# Shaping a nanobody against an archaeal DUF4258 protein

The target is a DUF4258 domain-containing protein from Archaea: MRNIIFEIIDKTGRKIHLSKERWGKHIRLLHPEIIKPEEVAEVLKKPEIINESDRGENVRWYYKYDKRRKEYFKVSVKYLNGTGYVITAHYTRKIE

The starting binder is a nanobody (VHH): EVQLVESGGGLVQAGGSLRLSCVASGITVSKSILAWYRQPPGNERDWVATINKHFILYADSVKGRFTVSRDNAKNTLYLQMNSLEPEDTATYYCWDFNNIIWGQGTLVTVSS

This is the structural model for those sequences.
Amino acid sequence: MRNIIFEIIDKTGRKIHLSKERWGKHIRLLHPEIIKPEEVAEVLKKPEIINESDRGENVRWYYKYDKRRKEYFKVSVKYLNGTGYVITAHYTRKIE
Amino acid sequence: EVQLVESGGGLVQAGGSLRLSCVASGITVSKSILAWYRQPPGNERDWVATINKHFILYADSVKGRFTVSRDNAKNTLYLQMNSLEPEDTATYYCWDFNNIIWGQGTLVTVSS
Repeated sequence: MRNIIFEIIDKTGRKIHLSKERWGKHIRLLHPEIIKPEEVAEVLKKPEIINESDRGENVRWYYKYDKRRKEYFKVSVKYLNGTGYVITAHYTRKIE
Repeated sequence: EVQLVESGGGLVQAGGSLRLSCVASGITVSKSILAWYRQPPGNERDWVATINKHFILYADSVKGRFTVSRDNAKNTLYLQMNSLEPEDTATYYCWDFNNIIWGQGTLVTVSS
């Protein structure tokens, strides 16, 4: 069994996965307000903004506004050859 | 001073078309992350579409019927709405993600 919490197809038709390691050792540790990995998946499936790094880093940022928090839920994804993995997720008021 | 001014709303029969405009000042539309939202009567604002340098994204409910575009010379954002349904009735707002500013809105009413 692989150490993957989910693998989904995002809004743009690209495959993205979230590993147990990135969830437990990074997102949950640094951003404990993010309780459910399904929240991450929902932003990837139904983002309101997708932006990309112009620096050739193969990174996309997915955003969805959270009305209760009055902040954007931001998910950062690294891509390699059209397949992506979640790097991190957190709430922010700033769009990159 | 940043301003967004929407126009082009009106009464239209189901199946009809309208084009909304959002004229911007104090920002450059081609360098901005802009969106259309709508507020149905008595409801919260719902996201409709976003345009930025890299992507144009649409809500599932309008995909294939609505098209966002820009005219950089006029510093204007457009929303072309086709195959309108009564459920599209709402006040439509232009939104600038970076400056956190709304326009005044323009009312679209779709009759059956």

The site centers on the target strand from E48 to E52, where I49 and I50 lie between acidic residues. Nearby on the target are Y72 and the loop residues K11, D54, K67, R93 and I95. The binder lays CDR2 along the strand, touches target I49 and I95 with CDR1 and CDR3, and meets target E48, K11 and K67 with its framework.

Structures and binding changes alike are predicted and scored by computer, not measured in the lab. Numbering is sequential along each chain and follows no antibody scheme. Each variant adds binder mutations to the incumbent, the best design so far.

## CDR1 and the CDR2 turn

What happens with I33Y in CDR1 and Y58R in CDR2? The pair is predicted to be tolerated, with no real gain, so the starting design remains the incumbent. Y33 keeps the isoleucine's packing against target I49 and I95 and adds hydrogen bonds to target N51 and the E96 backbone. R58 still bonds to target K11 through its main chain. Extra hydrogen bonds need not improve a design.

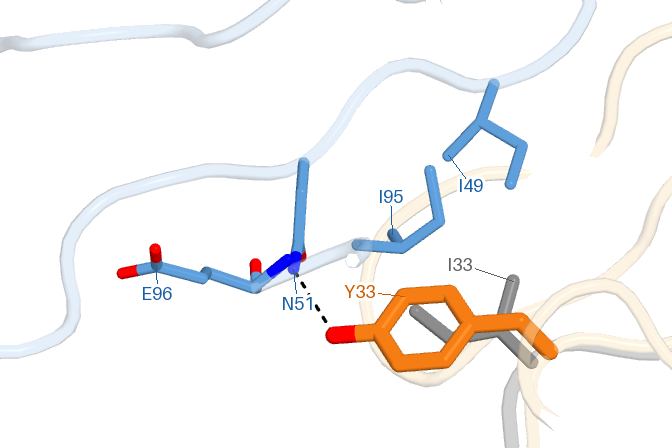
I33Y, with the old side chain in gray, the new one in orange, and target I49, N51, I95 and E96 in blue. Here and below, any dashes link polar atoms that lie close in one sampled model; the description keeps to bonds found in a majority of the models.

How do F55V and L57F fare together in CDR2? The variant is far inferior by the score and is dropped. In the incumbent, F55 rests on target I50, E52 and R60, and L57 on target P47, I49 and I50. The variant cannot be placed reliably. Valine may cover too little of the strand, but this pair cannot separate the two effects.

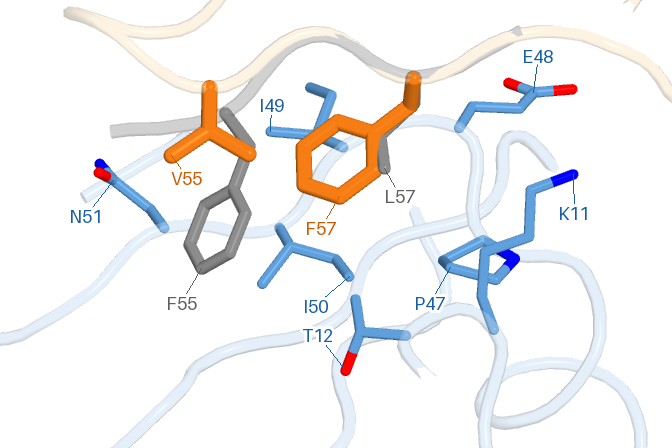
L57F and F55V laid onto the earlier pose, near target K11, T12 and P47 through N51.

What does I33V do alone? The modelled interaction gets weaker, and I33 stays. No dependable pose emerges, but valine is one carbon shorter and plausibly struggles to reach target I49 and I95, which isoleucine and tyrosine both touch.

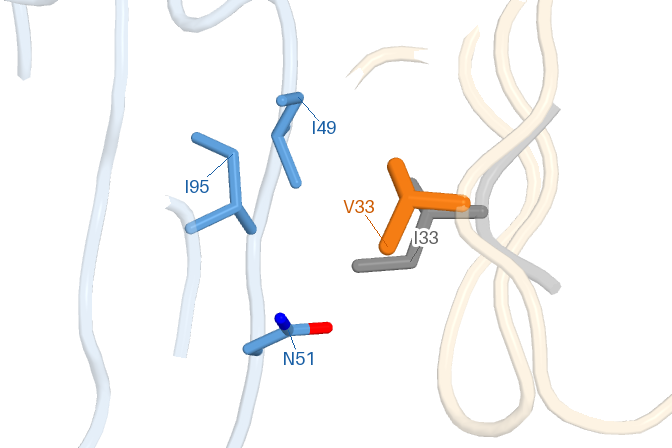
I33V beside target I49, N51 and I95.

What follows from K53Y, H54E and F55I in the CDR2 turn? They give a much poorer predicted binder, which is set aside. Binder K53 originally forms a salt bridge with target D54, and H54 hydrogen-bonds to D54 and the target E52 backbone. The new geometry is uncertain, but removing a positive charge and adding a negative one probably suits this acidic patch badly. The ring of binder F55 is lost too.

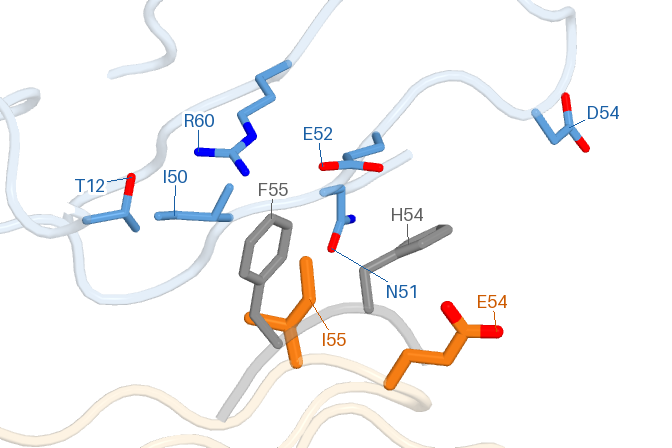
F55I and H54E near target I50, E52, D54 and R60.

Where does F55Y, paired with W95Y in CDR3, leave the design? It is about level by the score, and the incumbent holds. Y55 preserves the ring's packing and adds hydrogen bonds to target E52 and R60. Position 95 gives up only a glancing touch on target Y72, while binder Y37 loses its bond to target E48. The gains and losses may cancel.

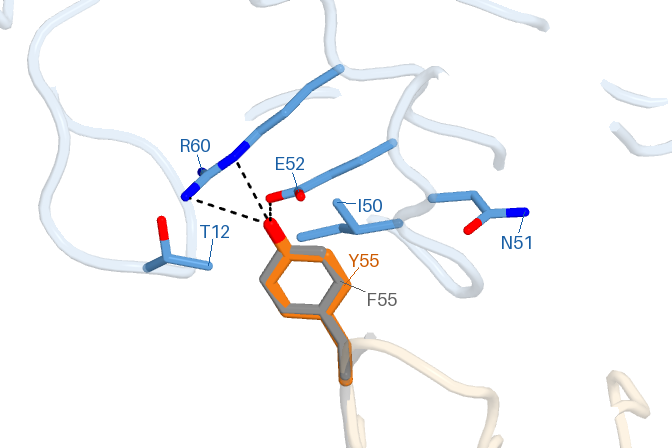
F55Y among target T12, I50, N51, E52 and R60.

What is the effect of K53H with H54Y? They are predicted to be damaging and are not kept. The variant has no trustworthy pose. Histidine is mostly uncharged at neutral pH, so it probably cannot replace the lysine's salt bridge to target D54, and tyrosine may not reproduce the hydrogen bonds of binder H54.

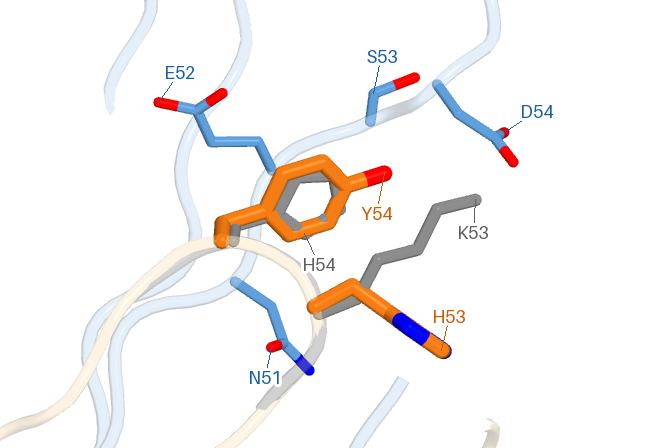
H54Y and K53H beside target N51, E52, S53 and D54.

## CDR2 and CDR3 around the central strand

How does F55V behave alongside N98S in CDR3? This variant is inferior by the score and is discarded. Binder N98 only grazes target I95, whereas F55 covers three target residues. Losing the ring is therefore the likelier cause, though there is no reliable structure to check.

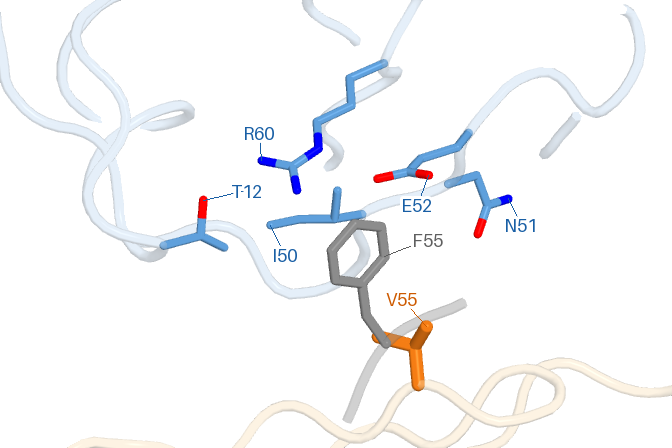
F55V near target T12, I50, N51, E52 and R60.

What comes of T50S in CDR2 with N98P and I100R in CDR3? The modelled interaction gets much stronger, and this variant becomes the incumbent. S50 keeps the threonine's hydrogen bond to the target E48 backbone but sheds its packing there. P98 makes no lasting contact, though proline may stiffen the loop. Where I100 had no steady partner, R100 lies against target R93. Arginines can stack despite their like charges, but no single mutation can be credited here.

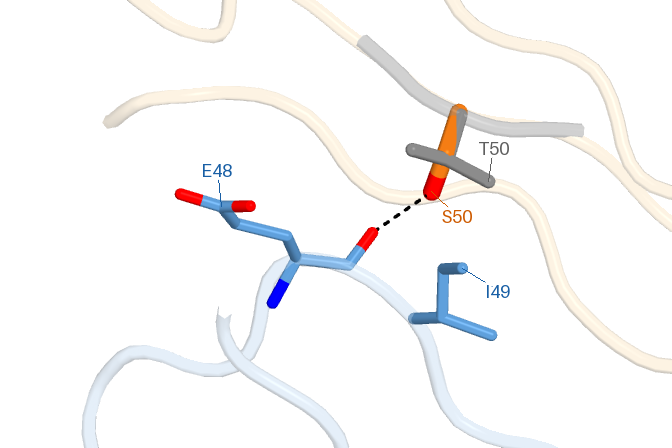
T50S next to target E48 and I49.

What does L57F do by itself on this background? It yields a better predicted binder and is carried forward. The ring retains the leucine's contacts with target P47, I49 and I50 and also reaches target K11. Binder S50 and N52 now touch target I49, although H54 loses its bond to target D54. This points toward F55V as the problem in the earlier pairing, with the caveat that the backgrounds differ.

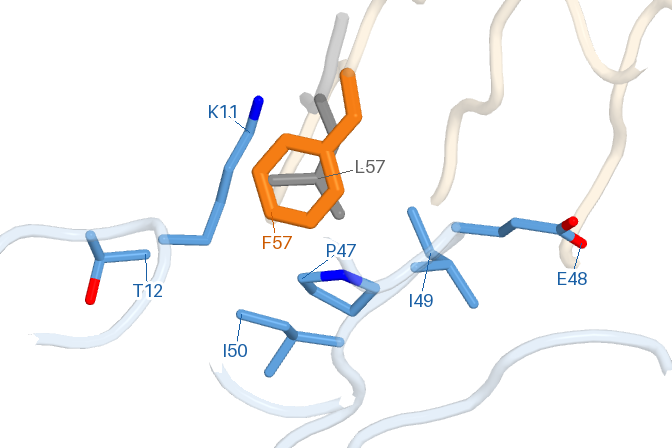
L57F beside target K11, T12 and P47 through I50.

How does the design respond to F55L, F57E and Y58R? The trio is predicted to be severely damaging and is rejected. E57 trades most of the ring's packing for salt bridges with target R14 and R60, and L55 no longer touches target I50. Position 58 stays marginal. The binder shifts, and its S50 loses the bond to the target E48 backbone. The new charge pairs apparently cannot repay the lost fit along the strand.

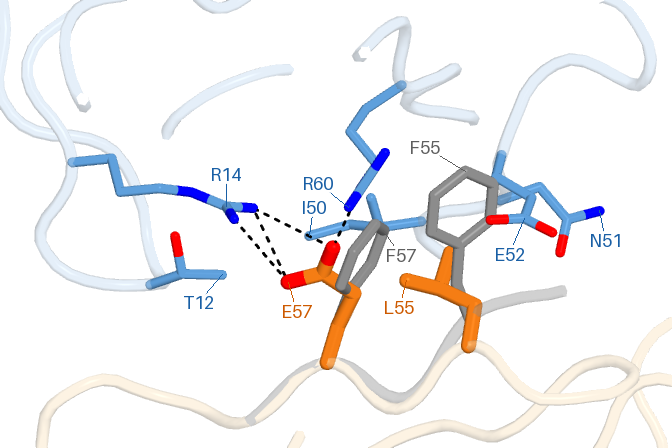
F57E and F55L, with the old binder laid onto the new pose, near target R14, I50, E52 and R60.

What happens when F97L alone is made in CDR3? The modelled interaction gets far weaker, so F97 stays. That phenylalanine nestles among target I49, Y72 and I95, and its backbone bonds to Y72. Leucine leaves the pose unresolved. Hydrophobicity alone seems insufficient here, and the ring's size and flat shape probably matter.

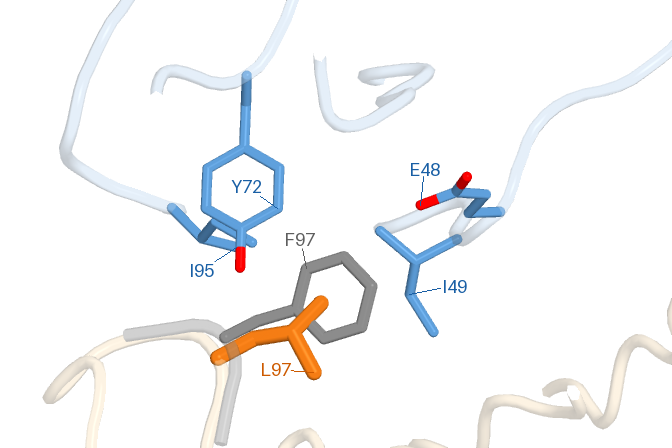
F97L among target E48, I49, Y72 and I95.

What about F55Y, F97I and P98L together? The result is far inferior by the score and is left behind. With no credible pose, any explanation is indirect. F97I removes the same ring as F97L, making it the leading suspect. P98L may also loosen the loop, and a cost from F55Y cannot be excluded.

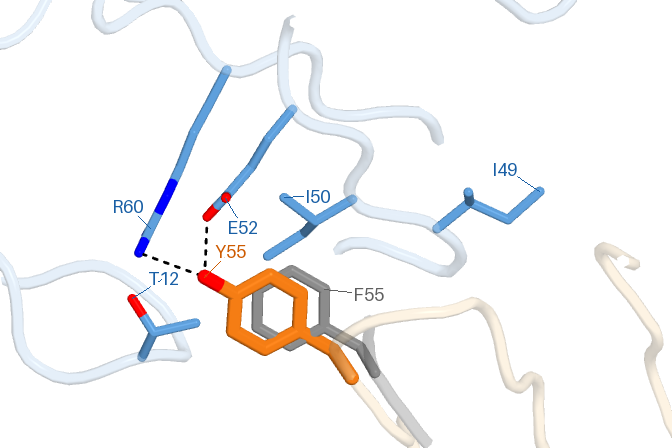
F55Y near target T12, I49, I50, E52 and R60.

How do S50G, F57W and F97Y compare with the incumbent? They make a much poorer predicted binder, and none is retained. Glycine lacks the hydroxyl that bonds to the target E48 backbone. Y97 still touches target I49 but loses Y72 and I95. W57 gains hydrogen bonds to the target backbone at P47 and E48, seemingly too little to compensate.

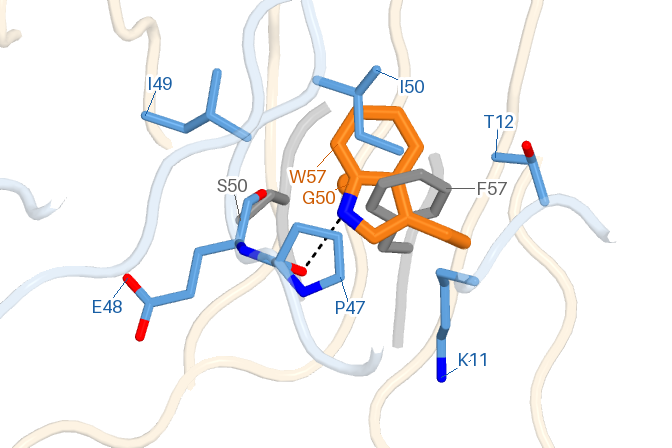
F57W and S50G beside target K11, T12 and P47 through I50.

What does the single mutation S50I do? It is predicted to be highly damaging, and serine stays. Isoleucine cannot make the side-chain bond to the target E48 backbone, and it only skims the strand. The pose moves, with binder Y37 and W47 losing their original contacts with target E48. The position appears to need something small and polar.

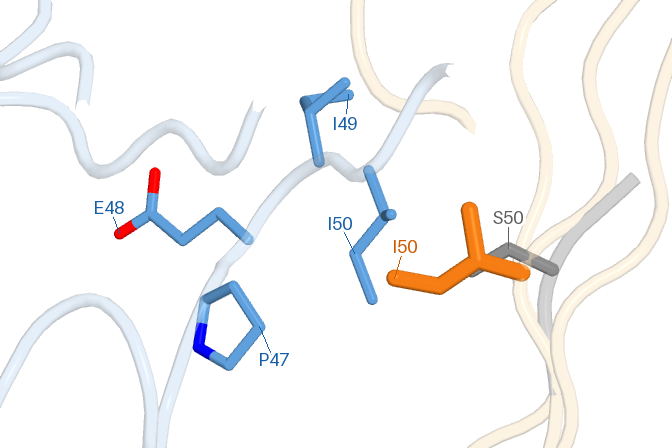
S50I, with the old binder laid onto the new pose, near target P47, E48, I49 and I50.

What results from combining F55Y with Y58N? The modelled interaction becomes much weaker, leaving the incumbent in place. F55 lies against target T12, I50 and E52, but Y55 holds no stable contact. Position 58 merely brushes target K11 before and after. Since Y55 packs well in an earlier variant, its fit seems to depend on the surrounding sequence.

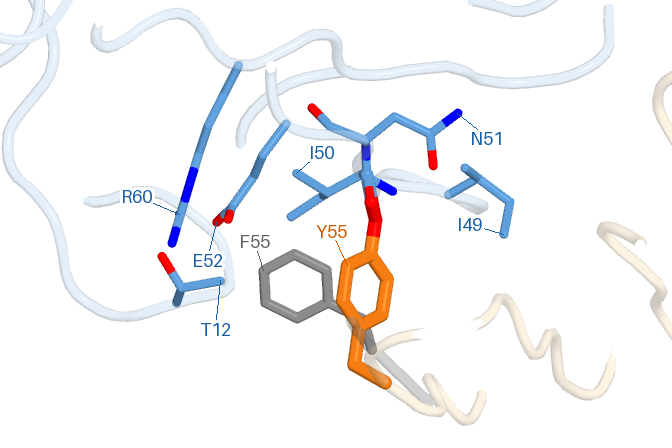
F55Y with target T12, I49 through E52, and R60.

## The hydrophobic center and its polar rim

How do I33M and F57I fare together? The variant is superior by the score and takes over as incumbent. Binder I33 touches target I49 and N51 in the previous design, whereas the longer, flexible M33 spans target I49 and I95. I57 keeps all four of the phenylalanine's partners. Binder W47 gains a bond to the target E48 backbone, and H54 regains its bond to target D54. Either mutation, or both, could be responsible.

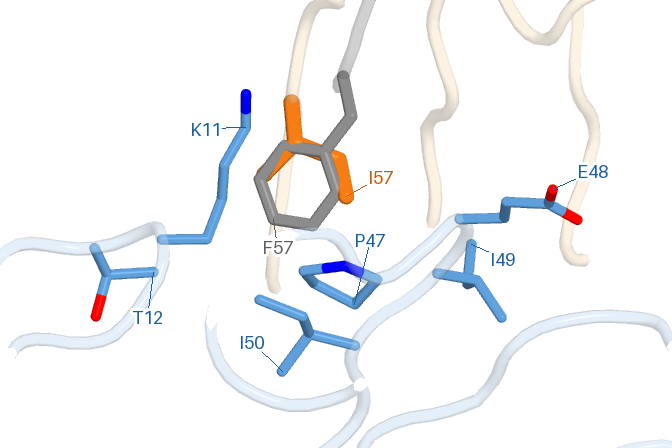
F57I beside target K11, T12 and P47 through I50.

What is the outcome of N52D with R100S? This is a far poorer predicted binder, and it is not adopted. In the incumbent, N52 bonds to the target I50 backbone, while R100 bonds to the target K70 backbone and leans on Y72 and R93. The variant's placement is uncertain. Aspartate lacks the amide's hydrogen-bond donor and brings negative charge to an acidic strand, and serine is probably too short to stand in for arginine.

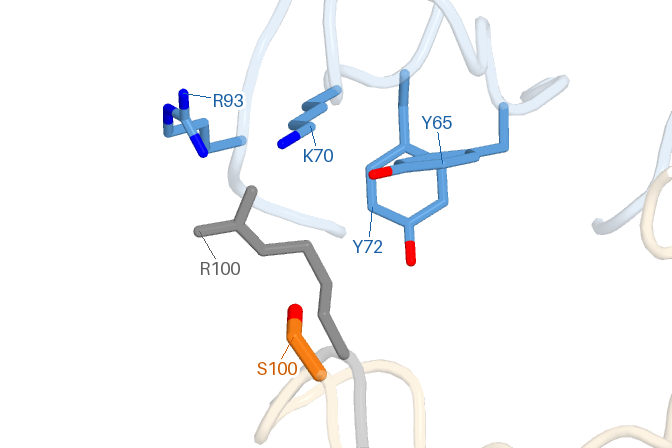
R100S near target Y65, K70, Y72 and R93.

What does Y58H change? It is predicted to be tolerated without clear benefit, so Y58 remains. Both residues bond to target K11 through their own backbone, which likely explains why the side chain matters little.

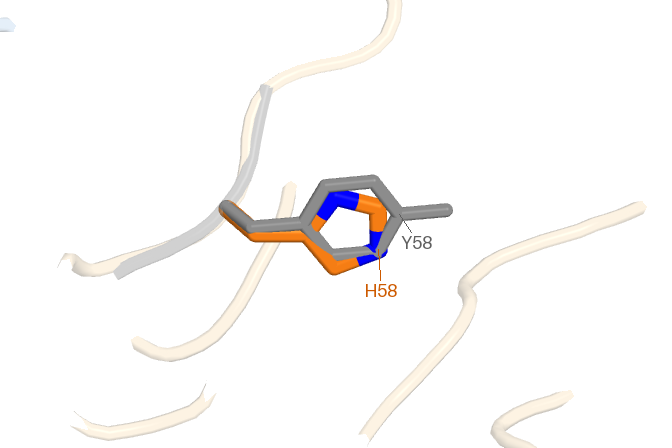
Y58H, with no target residue close enough to be drawn.

What do S50T, F55W and R100Q do in combination? The variant is markedly inferior by the score, and the incumbent stands. T50 keeps the bond to the target E48 backbone but loses touch with I49. W55 retains most of the ring's packing and adds a bond to target E52. Q100 holds none of the arginine's contacts, and binder Y37 lets go of target E48. The loss at position 100 is a plausible cause, though it is not isolated.

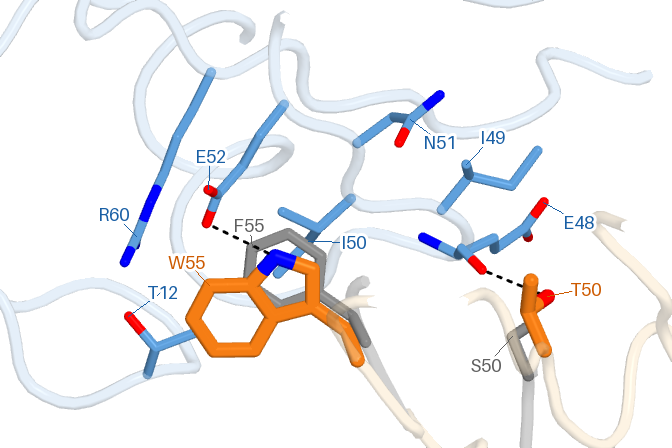
F55W and S50T near target T12, E48 through E52, and R60.

## The whole interface

The best design overall carries I33M, T50S, L57I, N98P and I100R. It is far superior to the start by the score, and its interface is predicted with confidence.

Its sequence is: EVQLVESGGGLVQAGGSLRLSCVASGITVSKSMLAWYRQPPGNERDWVASINKHFIIYADSVKGRFTVSRDNAKNTLYLQMNSLEPEDTATYYCWDFPNRIWGQGTLVTVSS

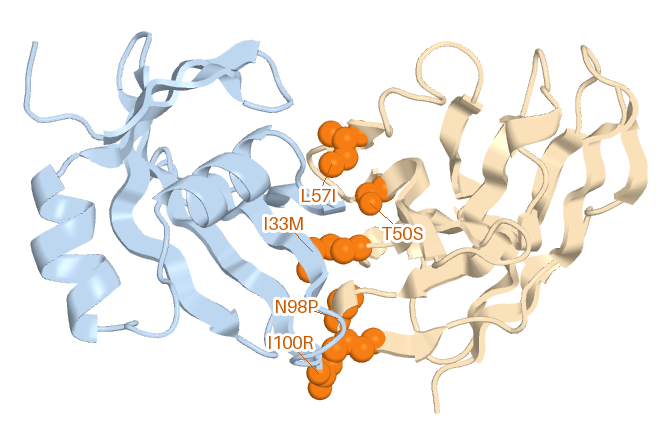
The final complex, with the target in pale blue, the binder in pale orange, and side chains that differ from the start as orange spheres.

The predictions favor a binder that covers target I49, I50 and I95 with well-fitted hydrophobic side chains. That means phenylalanine at binder position 97, something longer than valine at 33, such as methionine, and isoleucine or phenylalanine at 57. Phenylalanine is also the safest choice at 55, although every replacement there comes with other mutations.

Around this center, they favor a small hydroxyl side chain at binder position 50 and asparagine at 52, both bonding to the target strand's backbone. Binder K53 and H54 suit target D54, while framework Y37 and W47 hold target E48. Binder P98 and R100 belong to the favored combination, though neither is tested alone, and position 58 appears permissive.

The changes to avoid in the binder are hydrophobic bulk at 50, a shorter side chain at 33 and loss of the ring at 97. Evidence from combined mutations also argues against aliphatic residues at 55 and acidic ones at 52, 54 or 57. Added hydrogen bonds and salt bridges bring no predicted advantage when they come at the expense of the central packing.